# Mutating a minibinder against an alphaproteobacterial sulfotransferase

The surface that the binder covered on its target, a sulfotransferase family protein from Alphaproteobacteria, consisted mostly of helices and loops. It mixed charged side chains, many of them arginines, with polar groups and exposed hydrophobic patches.

Target sequence: MSENVNTGLRVLNFPAEEAQKKEFTIVVSGLGRSGTTMISKLLTAGGIHMGVSKADVIHEDVGISNLVETDQAERLKAEVQRRNERWSVWGFKRPLIVRKHQLLSATLRNPRYIIIFRDPLAVAMRNTLSLGFTIAQGLEIYSQQMVDVTRFVLESDRPKLLLSYEKVIDNPKASIATIREFASIPAEKQDAMVSVVRPNDSEYLSAVVRKK

Starting minibinder, 74 residues: SLADKGFDGKFMIIDRYGLTSAAVAKHPELADLVERYDKVFFKWMDSDDDEELTDELTDQLEDLEKDIIDFIDR

In silico complex, binder last:
């Protein structure tokens, strides 16, 4: 008899009343190198406008993100209103932006959050090859930054989808179906979104063969 | 000034991407990018009365952030 498997997905604070809203903003966050770019690409493939920045560059909206991070509430409100007039649903991605969740709640229209989590060792190793961090230094930085993400999860009553990067990679169809439901993305987009995660099956097959 | 509020573009980039000052100092290309970001960021903080200048500086910050991310990811 097999036990239930941890799906790596949790939806919080998302009653039917919220799920039926037609106008909302999706905020994608987590630690850097935890897969926030993959989630932004998934939402874009699902038809969500994910910002006005150069789409092929960093998948982050630097303008709105810096307004949030510097507490420029009046300028932020003006920018949010401009976007709300153009898109019924829009989003943006920025690592650690949830440090400002109270400002976001005060200025965004019906914010919904997608927060992605990744193996601490995988996150900690992001700089060891290129920048010379020890793994212990990387783990220390990870721990310091994760405090802010967990405080957001504890403190905010806004809708949240919590995702495991590794489980999205391992079972993209189920994870993407949950993302679609959370973001009100039609089922027709499923295959395009799956292709973001699995764009090159030949690389995957090569890695499996080499492992042997 | 806005600098008195503790908004330092160099520190913000270092913290945002999980870097350290020592790691940045070891890589002259990254140190130059972070320093240029800080200079543009300072001007951006001071531009709140001028929407056209703010938009131009935002574009420069986006370009610099792209270059920083590309360096980190290589």

All structures and effects on binding were computed, and none was measured. Each variant was made from the best design so far and compared with it.

## Met45Tyr

The Met45Tyr variant looked, in the predictions, like neither a better nor a worse binder than the starting design. Met45, in the binder's third helix, lay against target Thr70. Tyrosine kept that contact and also reached target Gln72, while binder Ile72 lost a backbone hydrogen bond to target Arg33. The larger ring brought no net benefit, and methionine stayed.

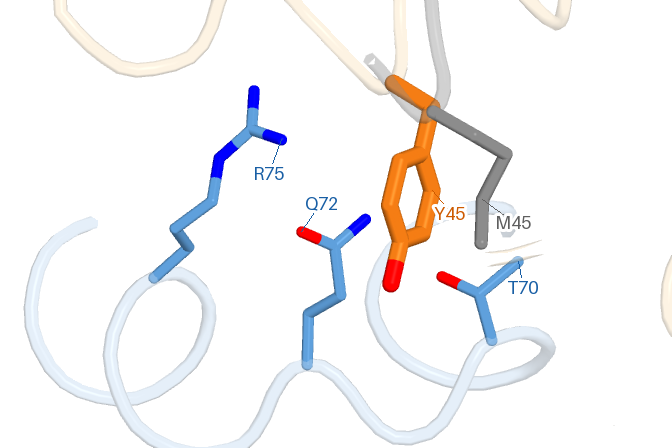
Met45Tyr, with the old side chain in gray, the new one in orange, and target Thr70, Gln72 and Arg75 in blue. Here and below, any dashes link polar atoms that lie close in one sampled model; the text follows the consensus of the predictions, so the two can differ.

## Ala23Met

With Ala23Met, the binder was predicted to rank alongside the starting design. Alanine, in the second helix, touched target Phe133, whereas methionine extended across Leu131, Gly132 and Phe133. Elsewhere, binder Met12 gained a contact, but binder Thr20 left Phe133 and Asp15 lost its backbone hydrogen bond to target Gln145. Gains and losses may have cancelled, and the mutation was set aside.

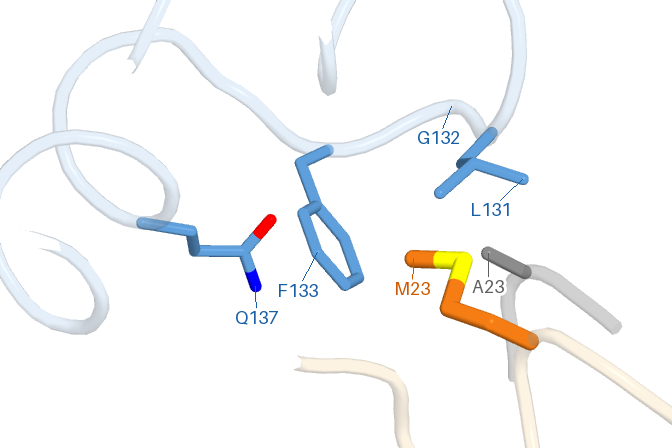
Ala23Met beside target Leu131, Gly132, Phe133 and Gln137.

## Leu61Arg

Making Leu61Arg sent predicted binding down sharply. Leu61, in the binder's fourth helix, only grazed target Val62 and Asn66, and the variant could not be placed reliably on the target. A long, charged side chain may have disturbed the binder's own packing or crowded the interface. Leucine was retained.

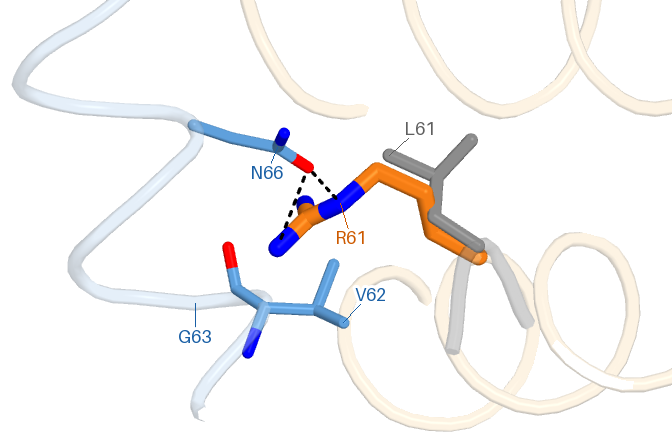
Leu61Arg near target Val62, Gly63 and Asn66.

## Arg16Asn

Arg16Asn was predicted to be affinity-reducing. From the binder's first helix, Arg16 made a hydrogen bond to target Asn66 and a salt bridge to Glu69, and lay against target Arg94 despite their shared charge. The variant's binding geometry was uncertain, but short, neutral asparagine could not replace the salt bridge, which probably outweighed any relief from repulsion. Arginine stayed.

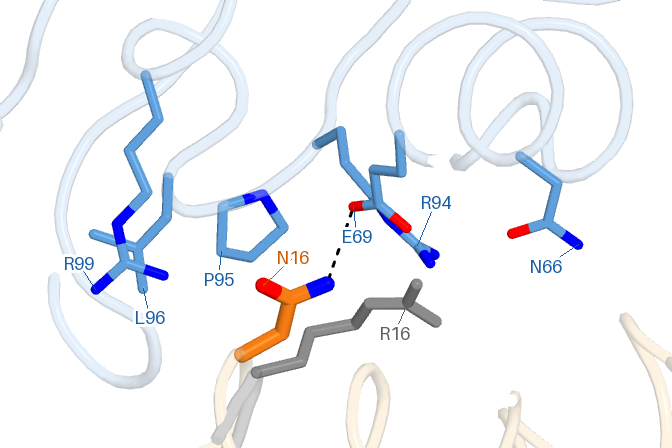
Arg16Asn among target Asn66, Glu69, Arg94 and Arg99.

## Asp48Glu

Following Asp48Glu, the target was expected to be bound better than by the starting design. Aspartate, in a binder loop, already rested against target Arg75. Glutamate, one methylene longer, kept that contact and formed a salt bridge, suggesting that its reach suited the site. Other contacts also shifted, with binder Leu2 and Met12 each gaining one and Thr20 and Ile72 each losing one, so the bridge need not have been the cause. This variant became the best design so far.

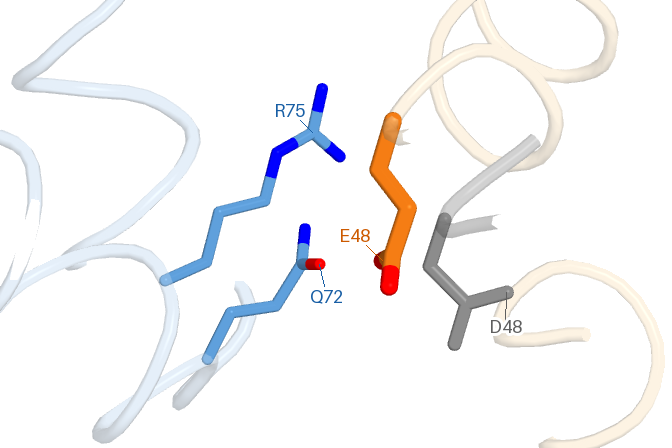
Asp48Glu beside target Gln72 and Arg75.

## Phe7Glu

The Phe7Glu variant was modelled as a worse binder than the Asp48Glu design. Phe7, in a binder loop, leaned on target Thr70, whereas glutamate found no lasting partner. Binder Leu2 also lost touch with target Gln72, although Leu19 and Phe41 gained contacts. An aromatic ring probably covered the threonine better than a carboxylate that favors water, and phenylalanine was kept.

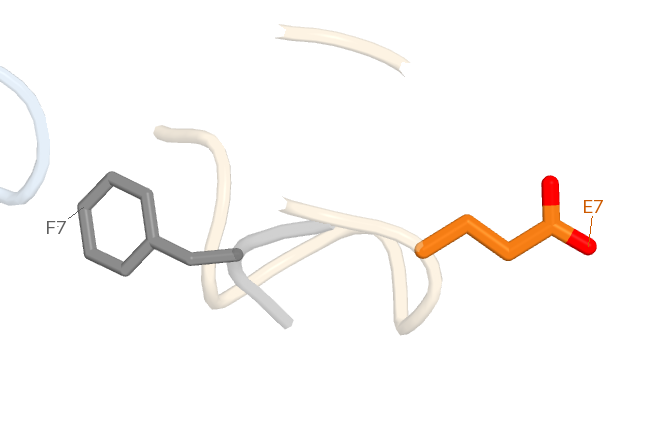
Phe7Glu, with the old binder superimposed on the new pose.

## Glu65Lys

With Glu65Lys, the binder was predicted to rank far below the best design so far. Glu65, in the binder's fourth helix, touched target Val62 and formed a salt bridge with Arg94, although acidic target Glu60 was also close. No dependable arrangement emerged for the variant. Reversing the charge presumably turned attraction to Arg94 into repulsion, for which Glu60 could not compensate. The mutation was dropped.

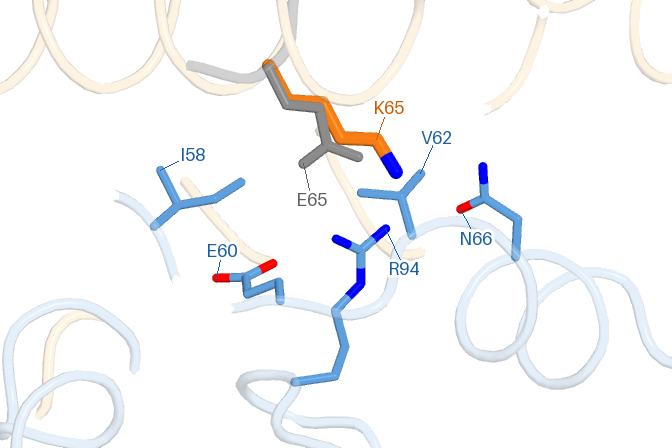
Glu65Lys, with the variant superimposed on the earlier design's pose, near target Glu60, Val62 and Arg94.

## Phe71Tyr

Making Phe71Tyr raised predicted binding. Both rings, projecting from the fourth helix, sat against target Leu131, and in the variant binder Leu30 met that leucine too. The added hydroxyl showed no hydrogen bond to the target. It may have suited a partly exposed position or helped the binder settle around Leu131. The variant, carrying Asp48Glu+Phe71Tyr, became the best design so far.

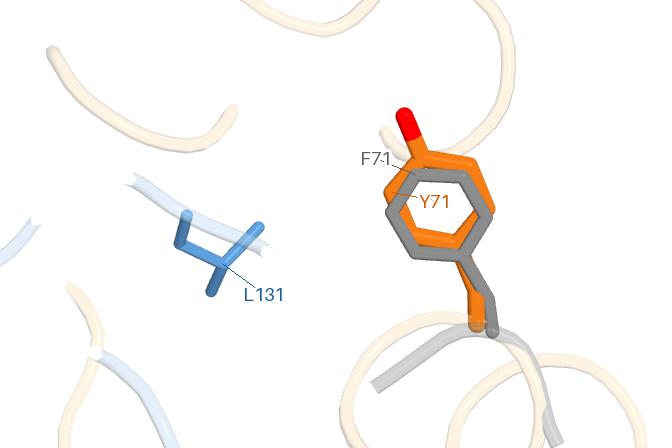
Phe71Tyr beside target Leu131.

## Met12Leu

Met12Leu was computed to be strongly affinity-reducing. Both side chains reached target Glu69 from the first helix, but in the variant binder Tyr71 no longer touched target Leu131. Branched leucine may have fitted less easily than flexible methionine and shifted the binder, though the local contacts did not explain so large a loss. Methionine remained.

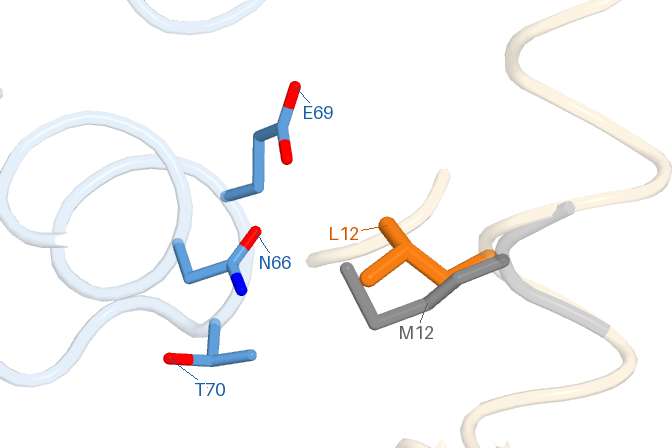
Met12Leu near target Asn66, Glu69 and Thr70.

## Asp73Tyr

Following Asp73Tyr, the target was expected to be bound less well than by the best design so far. At the end of the fourth helix, aspartate formed salt bridges with target Arg33 and Arg126. Tyrosine merely lay against Arg33. Binder Tyr17 and Gly18 also lost their backbone hydrogen bonds to target Asn127, while Arg16 gained a hydrogen bond to target Asn66. The two target arginines apparently favored a negative charge, and aspartate was kept.

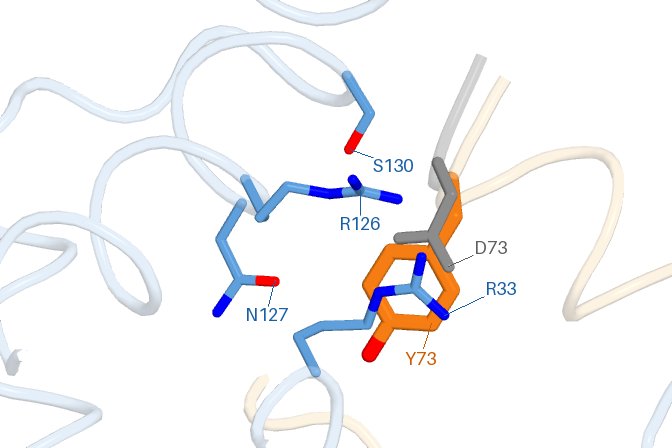
Asp73Tyr among target Arg33, Arg126, Asn127 and Ser130.

## Lys66Asn

The Lys66Asn variant looked, by prediction, like a far worse binder than the best design so far. Lysine, in the fourth helix, only brushed target Val57 and Ile58, and asparagine made similarly faint contact with these and Asp56. Binder Tyr71 also left target Leu131. The local contacts explained little, but asparagine is a poor helix former and may have unsettled the helix bearing Tyr71. Lysine stayed.

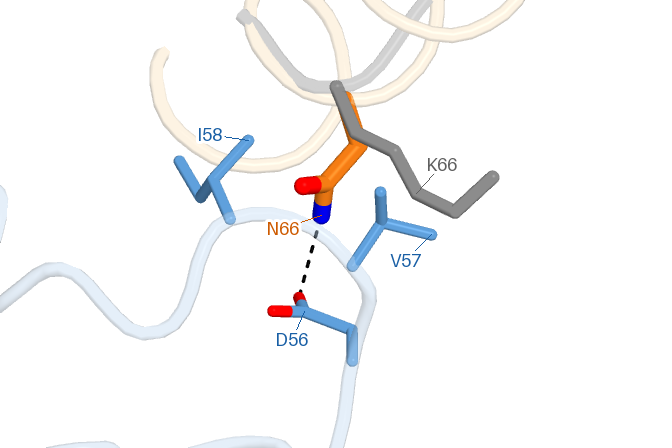
Lys66Asn beside target Asp56, Val57 and Ile58.

## His27Leu

With His27Leu, the binder fell far below the best design so far in predicted binding. Either residue in this binder loop touched target Leu131, but binder Leu19 replaced Leu30 against that leucine, and the backbone hydrogen bonds from Tyr17 and Gly18 to target Asn127 disappeared. The more hydrophobic side chain seemed to rearrange the packing at the expense of those bonds, and it was not adopted.

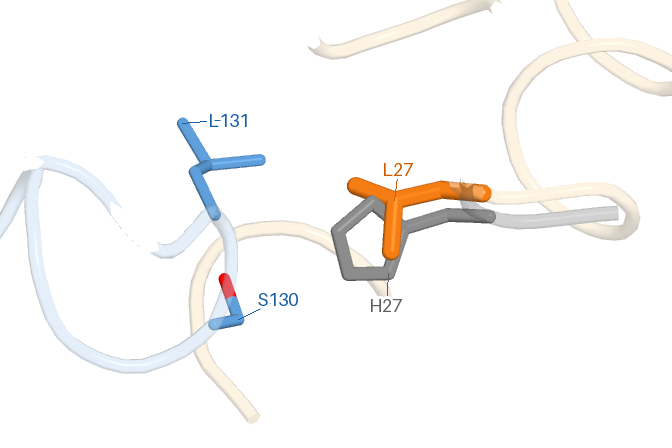
His27Leu beside target Ser130 and Leu131.

## Ser47Lys

Making Ser47Lys lowered predicted binding greatly. Serine, in a binder loop, lay just within reach of target Arg75, whereas lysine held no consistent contact with the target. Binder Arg16 gained a hydrogen bond to target Asn66. Repulsion from Arg75 or an altered loop shape could have been responsible, but the contacts alone did not account for the result. Serine was retained.

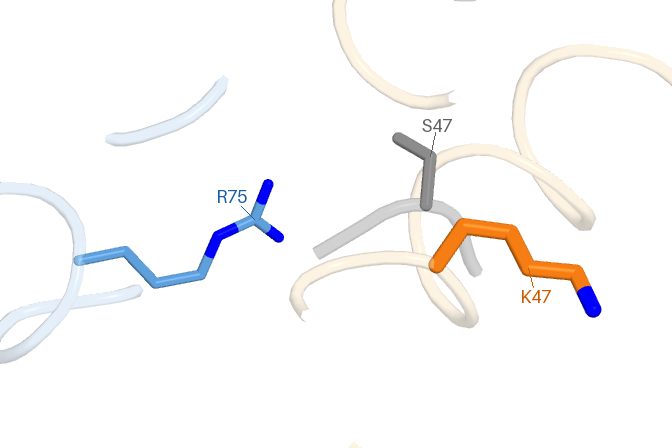
Ser47Lys near target Arg75.

## Glu48Gly

Glu48Gly was predicted to be affinity-neutral. In the best design so far, the binder's Glu48 rested against target Arg75 without the salt bridge seen earlier. Glycine engaged the same arginine through a backbone hydrogen bond, perhaps allowed by a more flexible loop. A negative charge thus appeared dispensable here, but with no gain from removing it, glutamate stayed.

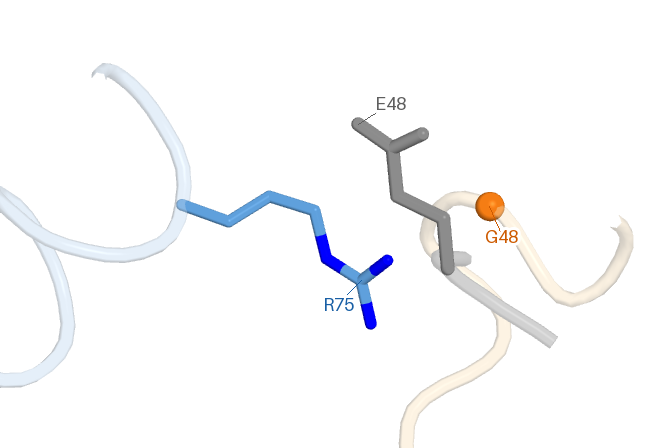
Glu48Gly beside target Arg75.

## Glu48Met

Following Glu48Met, the target was expected to be bound far worse than by the best design so far. Methionine touched target Gln72 as well as Arg75, but binder Tyr17 lost its backbone hydrogen bond to target Asn127, and Tyr71 left target Leu131. Because glycine was tolerated, loss of charge alone was an unlikely explanation. A long nonpolar side chain among polar neighbors may instead have shifted the binder. The mutation was discarded.

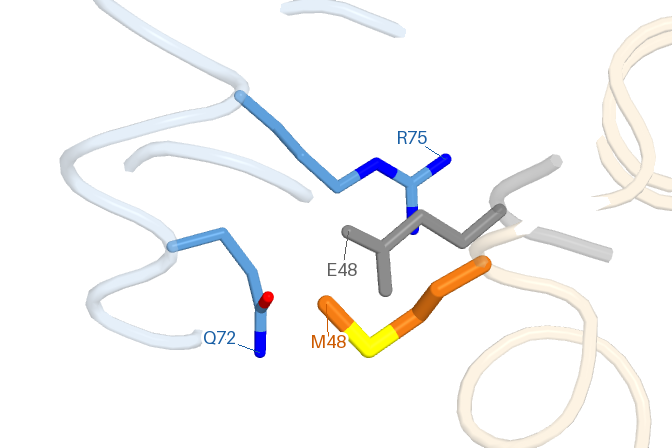
Glu48Met beside target Gln72 and Arg75.

## The final design

The best design overall carried Asp48Glu+Phe71Tyr. It was predicted to bind far better than the starting design, and its interface was modelled with confidence.

Final sequence: SLADKGFDGKFMIIDRYGLTSAAVAKHPELADLVERYDKVFFKWMDSEDDEELTDELTDQLEDLEKDIIDYIDR

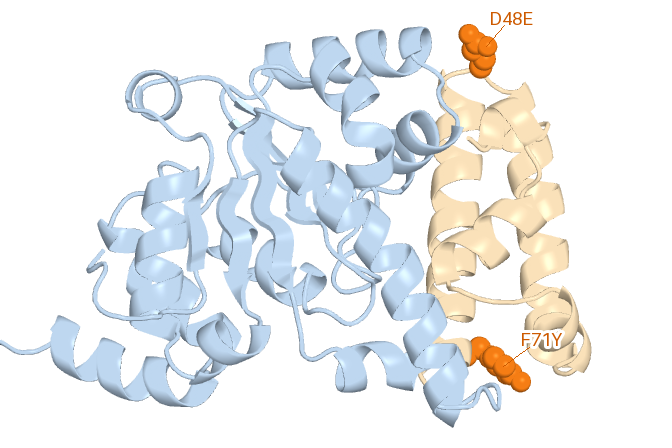
The whole final complex, with the target in pale blue, the binder in pale orange and the Asp48Glu+Phe71Tyr side chains as orange spheres.

## What this target wants from a binder

The predictions favored complementary charges: binder Glu65 against target Arg94, Asp73 against Arg33 and Arg126, and Arg16 against Glu69. Binder Asp15 also paired with target Arg99, though it was never varied. At binder position 48, facing target Arg75, glutamate did better than aspartate, glycine matched glutamate, and methionine did far worse.

They also favored an aromatic ring at binder position 7 over target Thr70, and a close fit of binder His27, Leu30 and Tyr71 around target Leu131. Several poorer variants lost the Tyr71 contact or the backbone hydrogen bonds from binder Tyr17 and Gly18 to target Asn127, so these appeared worth preserving. Extra bulk at binder positions 23 and 45 brought no advantage.

The changes to avoid, by these predictions, were removing or reversing the paired charges at binder positions 16, 65 and 73, making position 7 acidic, and adding positive charge at 47 or 61. Leucine was a poor substitute for Met12 or His27. Even binder Ser47, Leu61 and Lys66, which scarcely met the target, were costly to replace with the residues tried, so light contact was no sign that a position was free to change.